The binder covers a surface of a bacterial response regulator receiver protein where a helix, exposing both nonpolar and charged side chains, lies beside a loop that leads into another helix. The binder is a 74-residue minibinder that meets this surface with its helices 1 and 2. All structures and binding outcomes described here are computed predictions, not measurements.

Target sequence: MFVVDDDPSVLRSLGRMFQVWGYEVECFAQPRKMLEREPWRGPGCVVMDLRMPDLNGLELQQELRRAGWTQPIVFISAHGDTLTVTQAMKAGAMDFLPKPFSTEELLTAVERALARDSLAGP

Starting binder sequence: SPEERLRARKRKKLKDTSSAAFDVADKAAVDAMRAAGMSSKDVDETFYDMLDSFADGMLAALKKVDDGVDALFN

The two are predicted to dock like this:
Amino acid sequence: MFVVDDDPSVLRSLGRMFQVWGYEVECFAQPRKMLEREPWRGPGCVVMDLRMPDLNGLELQQELRRAGWTQPIVFISAHGDTLTVTQAMKAGAMDFLPKPFSTEELLTAVERALARDSLAGP
Amino acid sequence: SPEERLRARKRKKLKDTSSAAFDVADKAAVDAMRAAGMSSKDVDETFYDMLDSFADGMLAALKKVDDGVDALFN
């Protein structure tokens, strides 16, 4: 699992919840640091915020795909980001979770994304 | 391995039992925040504090499960 958000509280909380759910998780406070990482080749999911100050979630999605990341992407966003959500979904995002969301909603979106990634194969 | 299967079964049972109670409280808190029209910042502080508290308890409990399984097989 990969989590990208510029808010340290979000990274800590979501990272710890994924650990509870039994995932190995990497957290990035800076979207450009994720781009410096060698692309993950195994099964996984990327959870990222749509609004980040240096490189927003839509831009990061595009750059990850160019770098060779194939994993499904689930966006989280503040209420009212309808236009950006539409752009992200057109670009191939797996799902979108407006805040506030329950932990069940998050886990369901991640499990759905991981299941589709496994079935899609290479 | 039998150890990995037992560990997964015990961890799943713990997660299922504890998550059911947490899901009720979690959904109630989210519903209350939506009904109150809380700002994105206020939601983030309240929501993530609740997640941290649950995660602390669950990680401690999962460690106890892991330690027990390790003791059984080692």

Mutations always refer to the binder. Each variant is made from the running best, initially the starting design, and compared with it.

## Variant 1: Y48F

Y48F, in helix 2, is predicted to be neutral and is not kept. Either ring rests against target V10, S13 and L14, and the backbone hydrogen bond to S13 remains, so the tyrosine hydroxyl appears dispensable.

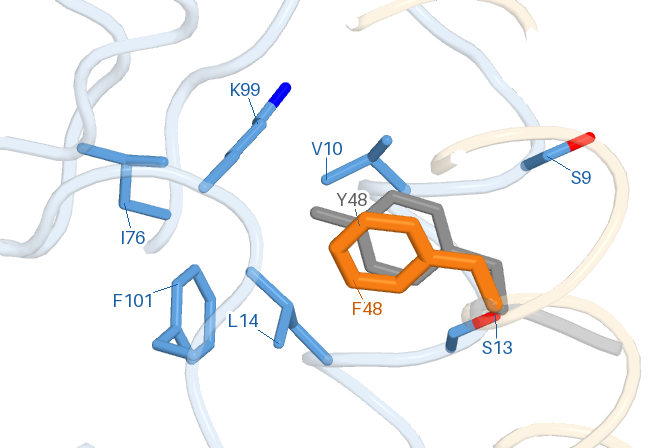
Y48F, with the old side chain gray, the new one orange, and target residues including V10, S13 and L14 blue. Each close-up shows one of several predicted models, with close polar atoms joined by dashes; the text follows the consensus of the predictions, so the two can differ.

## Variant 2: D52Y

D52Y leaves predicted binding about the same, so the starting design stays. On helix 2, aspartate forms a salt bridge with target R12 and a hydrogen bond with S13. Tyrosine instead lies against both and R16, perhaps trading polar attraction for comparable packing.

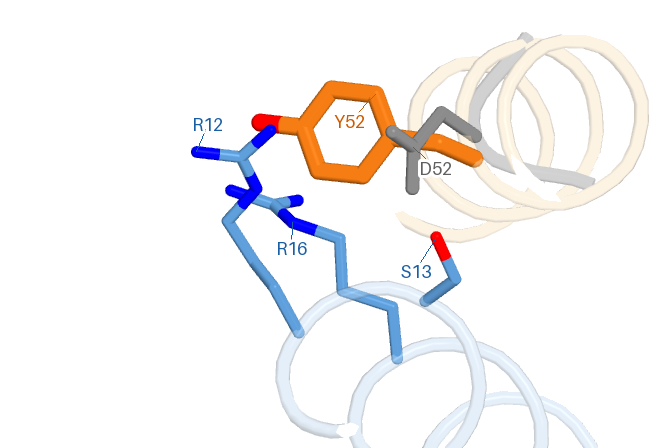
D52Y beside target R12, S13 and R16.

## Variant 3: L59Q

L59Q is predicted to diminish binding. The helix 2 leucine covers target Q19 and V20, a patch that probably suits a polar amide less well. The variant cannot be placed reliably on the target, so its contacts are unknown.

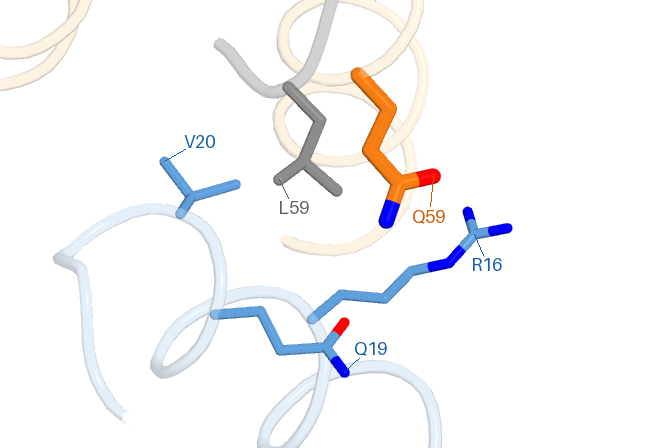
L59Q near target R16, Q19 and V20.

## Variant 4: R11E

R11E, in helix 1, is predicted to be deleterious. Arginine only grazes target Q19, and the variant has no dependable modelled position. The contacts do not explain the cost of this charge reversal.

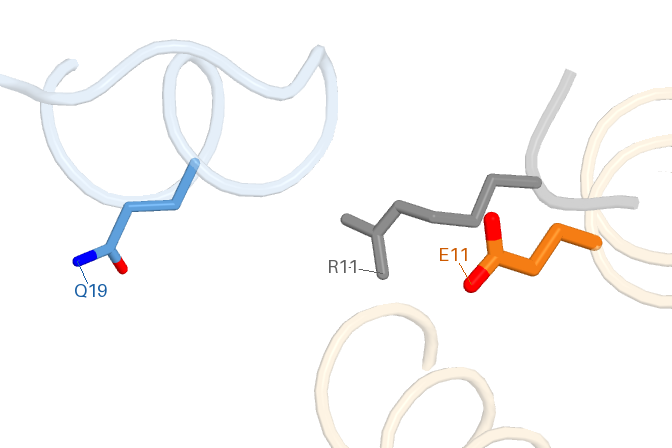
R11E with target Q19.

## Variant 5: D44P+F47P+L59M

The D44P+F47P+L59M variant is predicted to bind worse. Originally, binder D44 forms a salt bridge with target K99, F47 meets target F101, and L59 covers target Q19 and V20. The new arrangement is uncertain. Prolines, which lack a backbone amide hydrogen, may disrupt helix 2, but no mutation can be blamed individually.

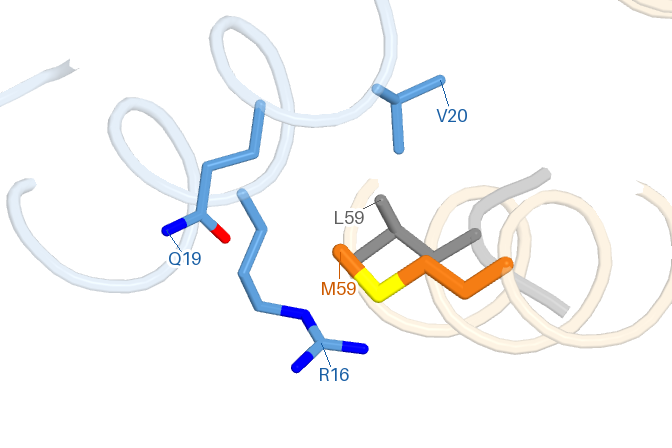
L59M alongside target R16, Q19 and V20.

## Variant 6: D26N

D26N is predicted to boost binding greatly and becomes the running best. The helix 1 aspartate contacts target S102 and hydrogen-bonds to T103, whereas asparagine merely brushes F101. Binder D23 now reaches target S102 and the T103 backbone, although binder R34 loses its salt bridge to target E105. Removing a negative charge may let the neighbouring D23 settle at the start of the target helix, where exposed backbone amides welcome a carboxylate.

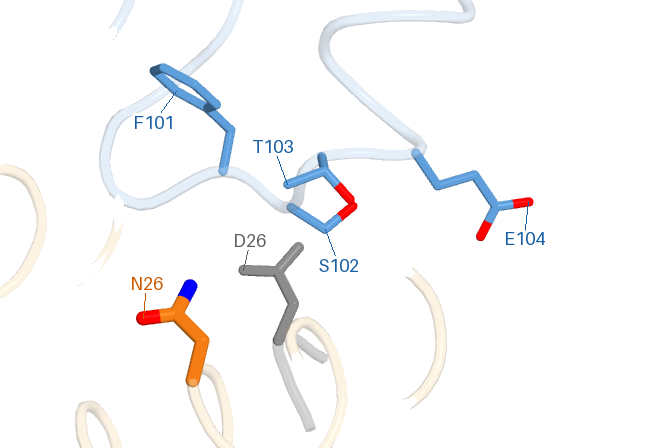
D26N with target F101, S102, T103 and E104.

## Variant 7: D23M

With D23M, the design is predicted to bind far worse. Aspartate hydrogen-bonds to the target T103 side chain and the backbone of T103 and E104. Methionine touches target W21, T103 and E104 without those bonds, and the binder shifts. The bonds apparently outweigh any repulsion between the aspartate and target E104.

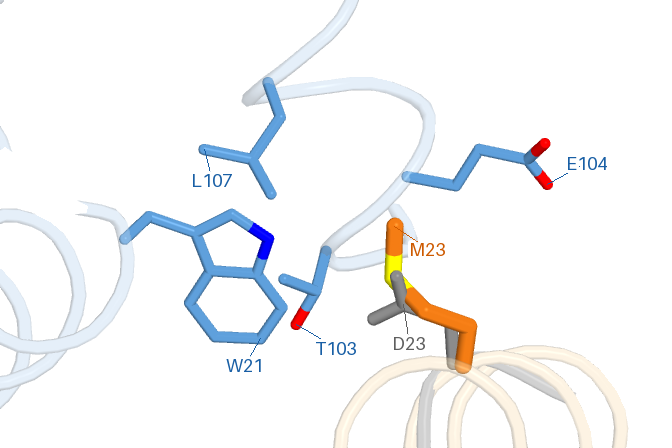
D23M near target W21, T103 and E104, with the old binder laid onto the new pose.

## Variant 8: L59N

L59N is predicted to be deleterious. Leucine spans target R16, Q19 and V20, while asparagine scarcely reaches V20, and binder L62 loses its contact there too. Together with L59Q, this suggests that the position needs nonpolar bulk.

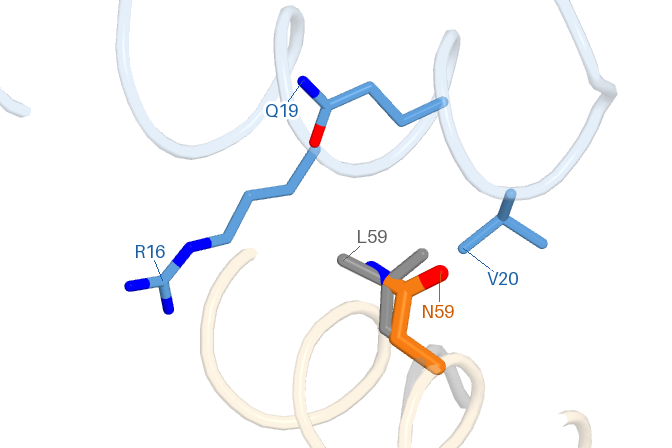
L59N beside target R16, Q19 and V20.

## Variant 9: K15I+D44N+D56K

K15I+D44N+D56K is predicted to be beneficial, and all three mutations are carried forward. On helix 1, I15 retains the contact with target V20. On helix 2, N44 stays against target K99 without the salt bridge, K56 stays against target R16, and Y48 gains contact with target F101. Isoleucine may suit the nonpolar valine better than lysine does, but the contributions cannot be separated.

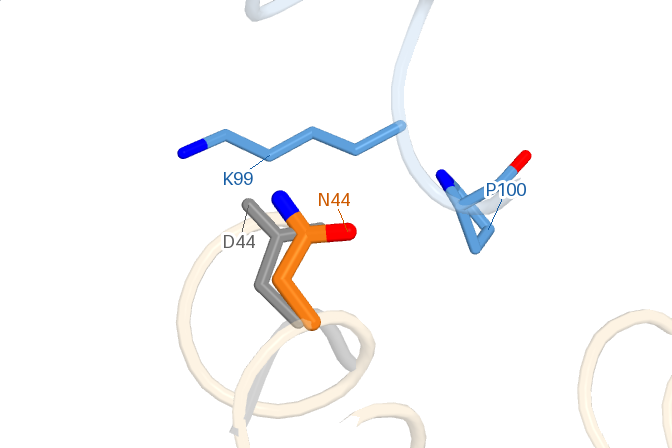
D44N with target K99 and P100.

## Variant 10: F47Y

F47Y is predicted to diminish binding. Phenylalanine sits against target P100 and F101; tyrosine keeps the former contact and hydrogen-bonds to the latter's backbone. Binder V30, N44 and Y48 each lose packing against this loop, suggesting that accommodating the hydroxyl disturbs the surrounding fit.

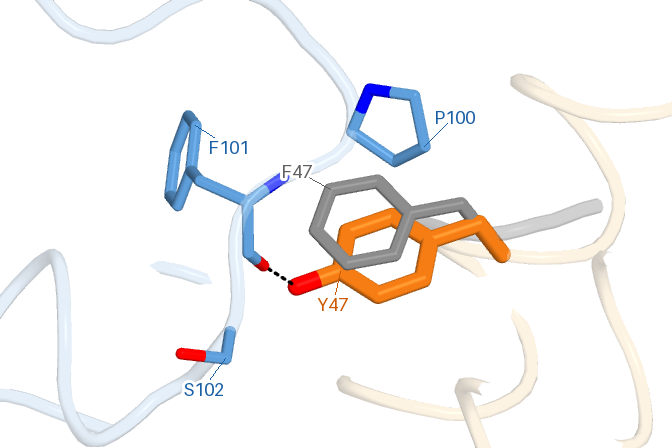
F47Y beside target P100, F101 and S102.

## Variant 11: N26G

The N26G variant is predicted to bind better and becomes the running best. Asparagine hardly touches target F101, and glycine makes no lasting contact. Binder Y48, however, gains contacts with target S9 and P100 and a hydrogen bond to the F101 backbone. Although glycine usually destabilizes helices, removing the side chain may allow closer seating here.

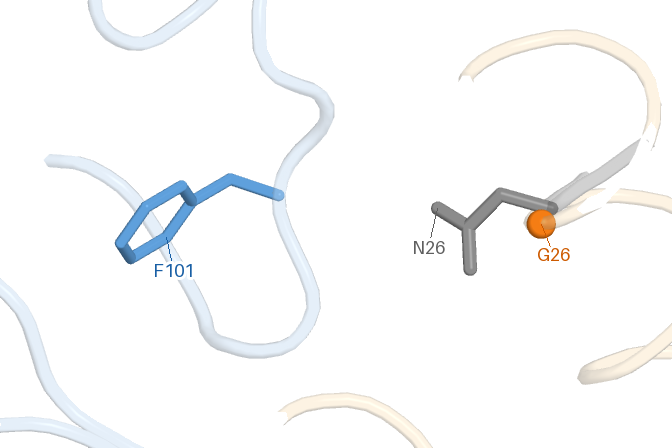
N26G near target F101.

## Variant 12: D23T+L51E+D52W

D23T+L51E+D52W is predicted to be strongly deleterious. In the running best, D23 bonds to target T103 and E104, L51 lies against target S13 and M17, and D52 forms a salt bridge with target R16. No reliable placement emerges for the variant. Losing the aspartates or putting a charge beside the target methionine could each contribute.

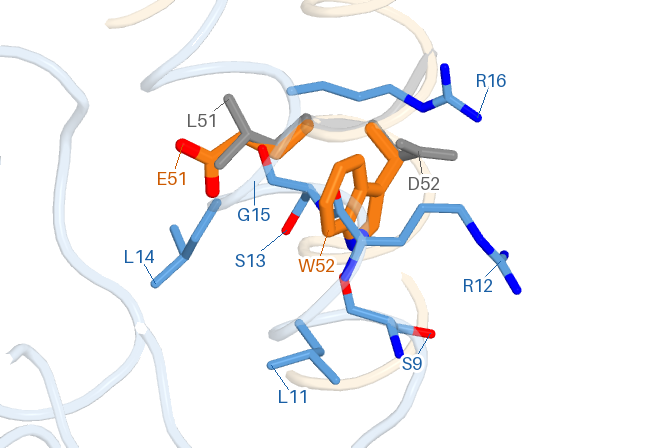
D52W and L51E near target R12, S13 and R16, with the variant laid onto the earlier design's pose.

## Variant 13: F47K

F47K is predicted to weaken binding. The ring's contact with target P100 gives way to a hydrogen bond from lysine to the target F101 backbone. As with tyrosine, a new polar bond seems a poor substitute for the fit of a wholly nonpolar ring.

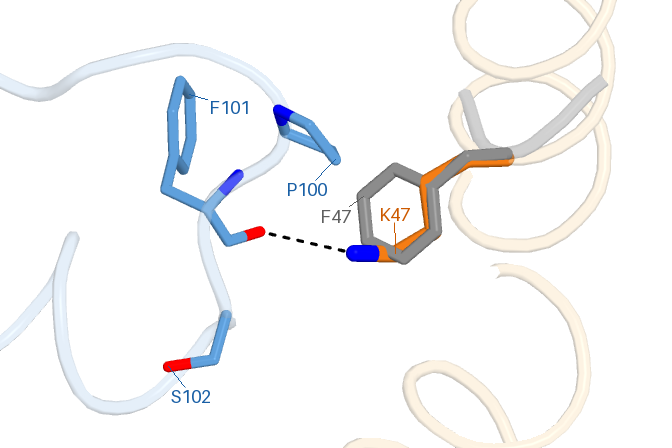
F47K with target P100, F101 and S102.

## Variant 14: I15Y

I15Y is predicted to diminish binding sharply. Tyrosine keeps isoleucine's contact with target V20 and adds packing and a hydrogen bond with W21. Elsewhere, binder N44 parts from target K99, and Y48 loses target P100 and its bond to F101. The larger side chain may gain locally while loosening the binder's hold on the loop.

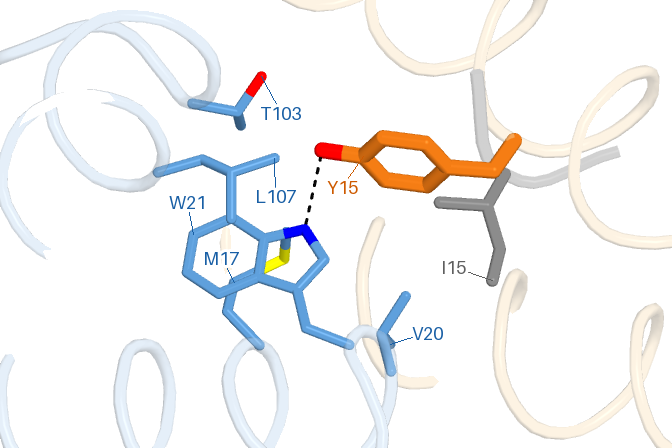
I15Y among target M17, V20, W21, T103 and L107.

## Variant 15: A28K+Y48F+G57F

A28K+Y48F+G57F is predicted to be neutral and is not kept. Binder positions 28 in helix 1 and 57 in helix 2 make no persistent target contact before or after. F48 retains target S9, V10, K99 and F101 but loses P100 and the hydrogen bond. The hydroxyl again looks dispensable, though the other mutations could mask an effect.

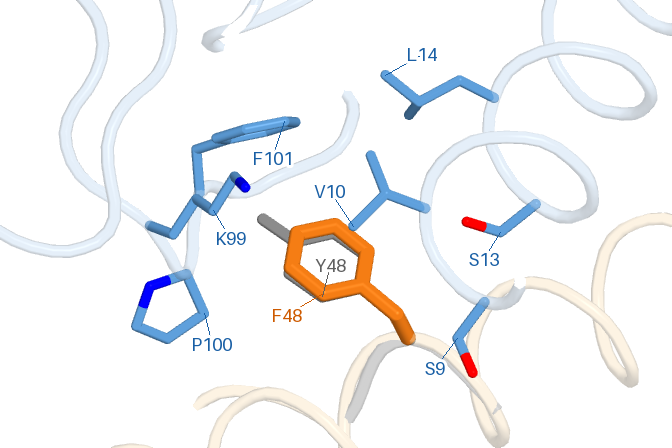
Y48F with target residues including S9, V10, K99, P100 and F101.

## Variant 16: D23N+Y48W+F54W

The D23N+Y48W+F54W variant is predicted to bind far worse. N23 still bonds to target T103 but no longer to the E104 backbone. W48 reaches target S13, L14 and I76 while giving up S9, P100 and the bond to F101. On helix 2, W54 only skims target M17, where phenylalanine rested. Weaker bonding and oversized rings are both plausible causes.

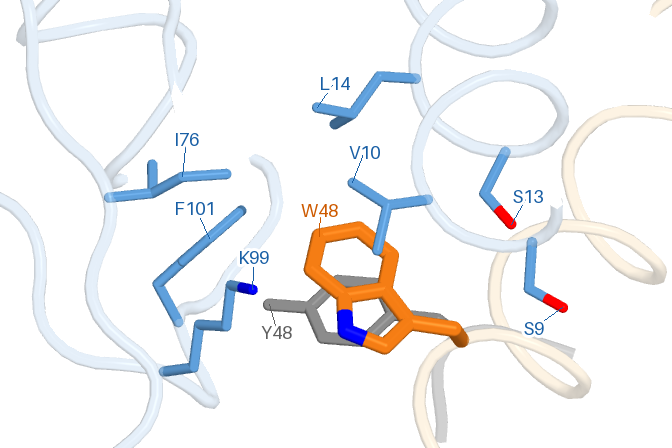
Y48W with target residues including V10, L14, I76 and F101.

## Variant 17: Y48M

Y48M is predicted to be deleterious. Tyrosine bridges target S9 and V10 in the helix and K99, P100 and F101 in the loop, whereas methionine keeps only V10. Since phenylalanine is tolerated, the broad aromatic ring is probably what matters.

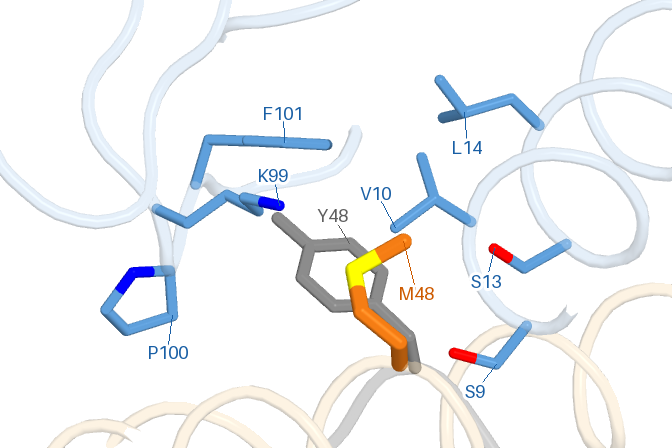
Y48M with target residues including V10, K99, P100 and F101.

## The final design

The overall best is variant 11, which differs from the start by K15I+D26G+D44N+D56K. It is predicted to bind far better than the starting design, and its interface is modelled with confidence.

Final binder sequence: SPEERLRARKRKKLIDTSSAAFDVAGKAAVDAMRAAGMSSKDVNETFYDMLDSFAKGMLAALKKVDDGVDALFN

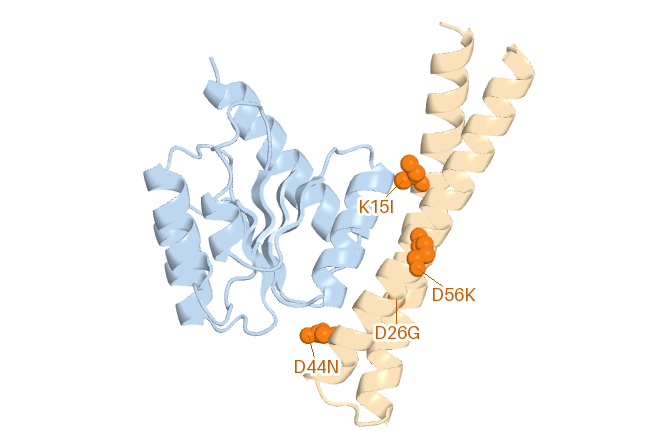
The whole final complex, with the target pale blue, the binder pale orange, and side chains that differ from the start as orange spheres.

## What this target wants

On binder helix 1, the predictions favor aspartate at position 23, hydrogen-bonded to target T103 and the E104 backbone. Nearby position 26 does best small and uncharged, with glycine ahead of asparagine and both far ahead of aspartate. Isoleucine at 15 is favored together with N44 and K56, though their separate merits are unknown.

On helix 2, the predictions favor phenylalanine at 47 against target P100, tyrosine or phenylalanine at 48 between the target helix and loop, and leucine at 59 against target V20. Binder L51, F54, M58 and L62 complete the modelled nonpolar face over target M17 and V20.

The changes to avoid are polar groups at binder positions 47 and 59, methionine at 23 or 48, tyrosine at 15, glutamate at 11 and, probably, prolines within helix 2. The predictions favor preserving packing across the whole interface over adding a local hydrogen bond at its expense.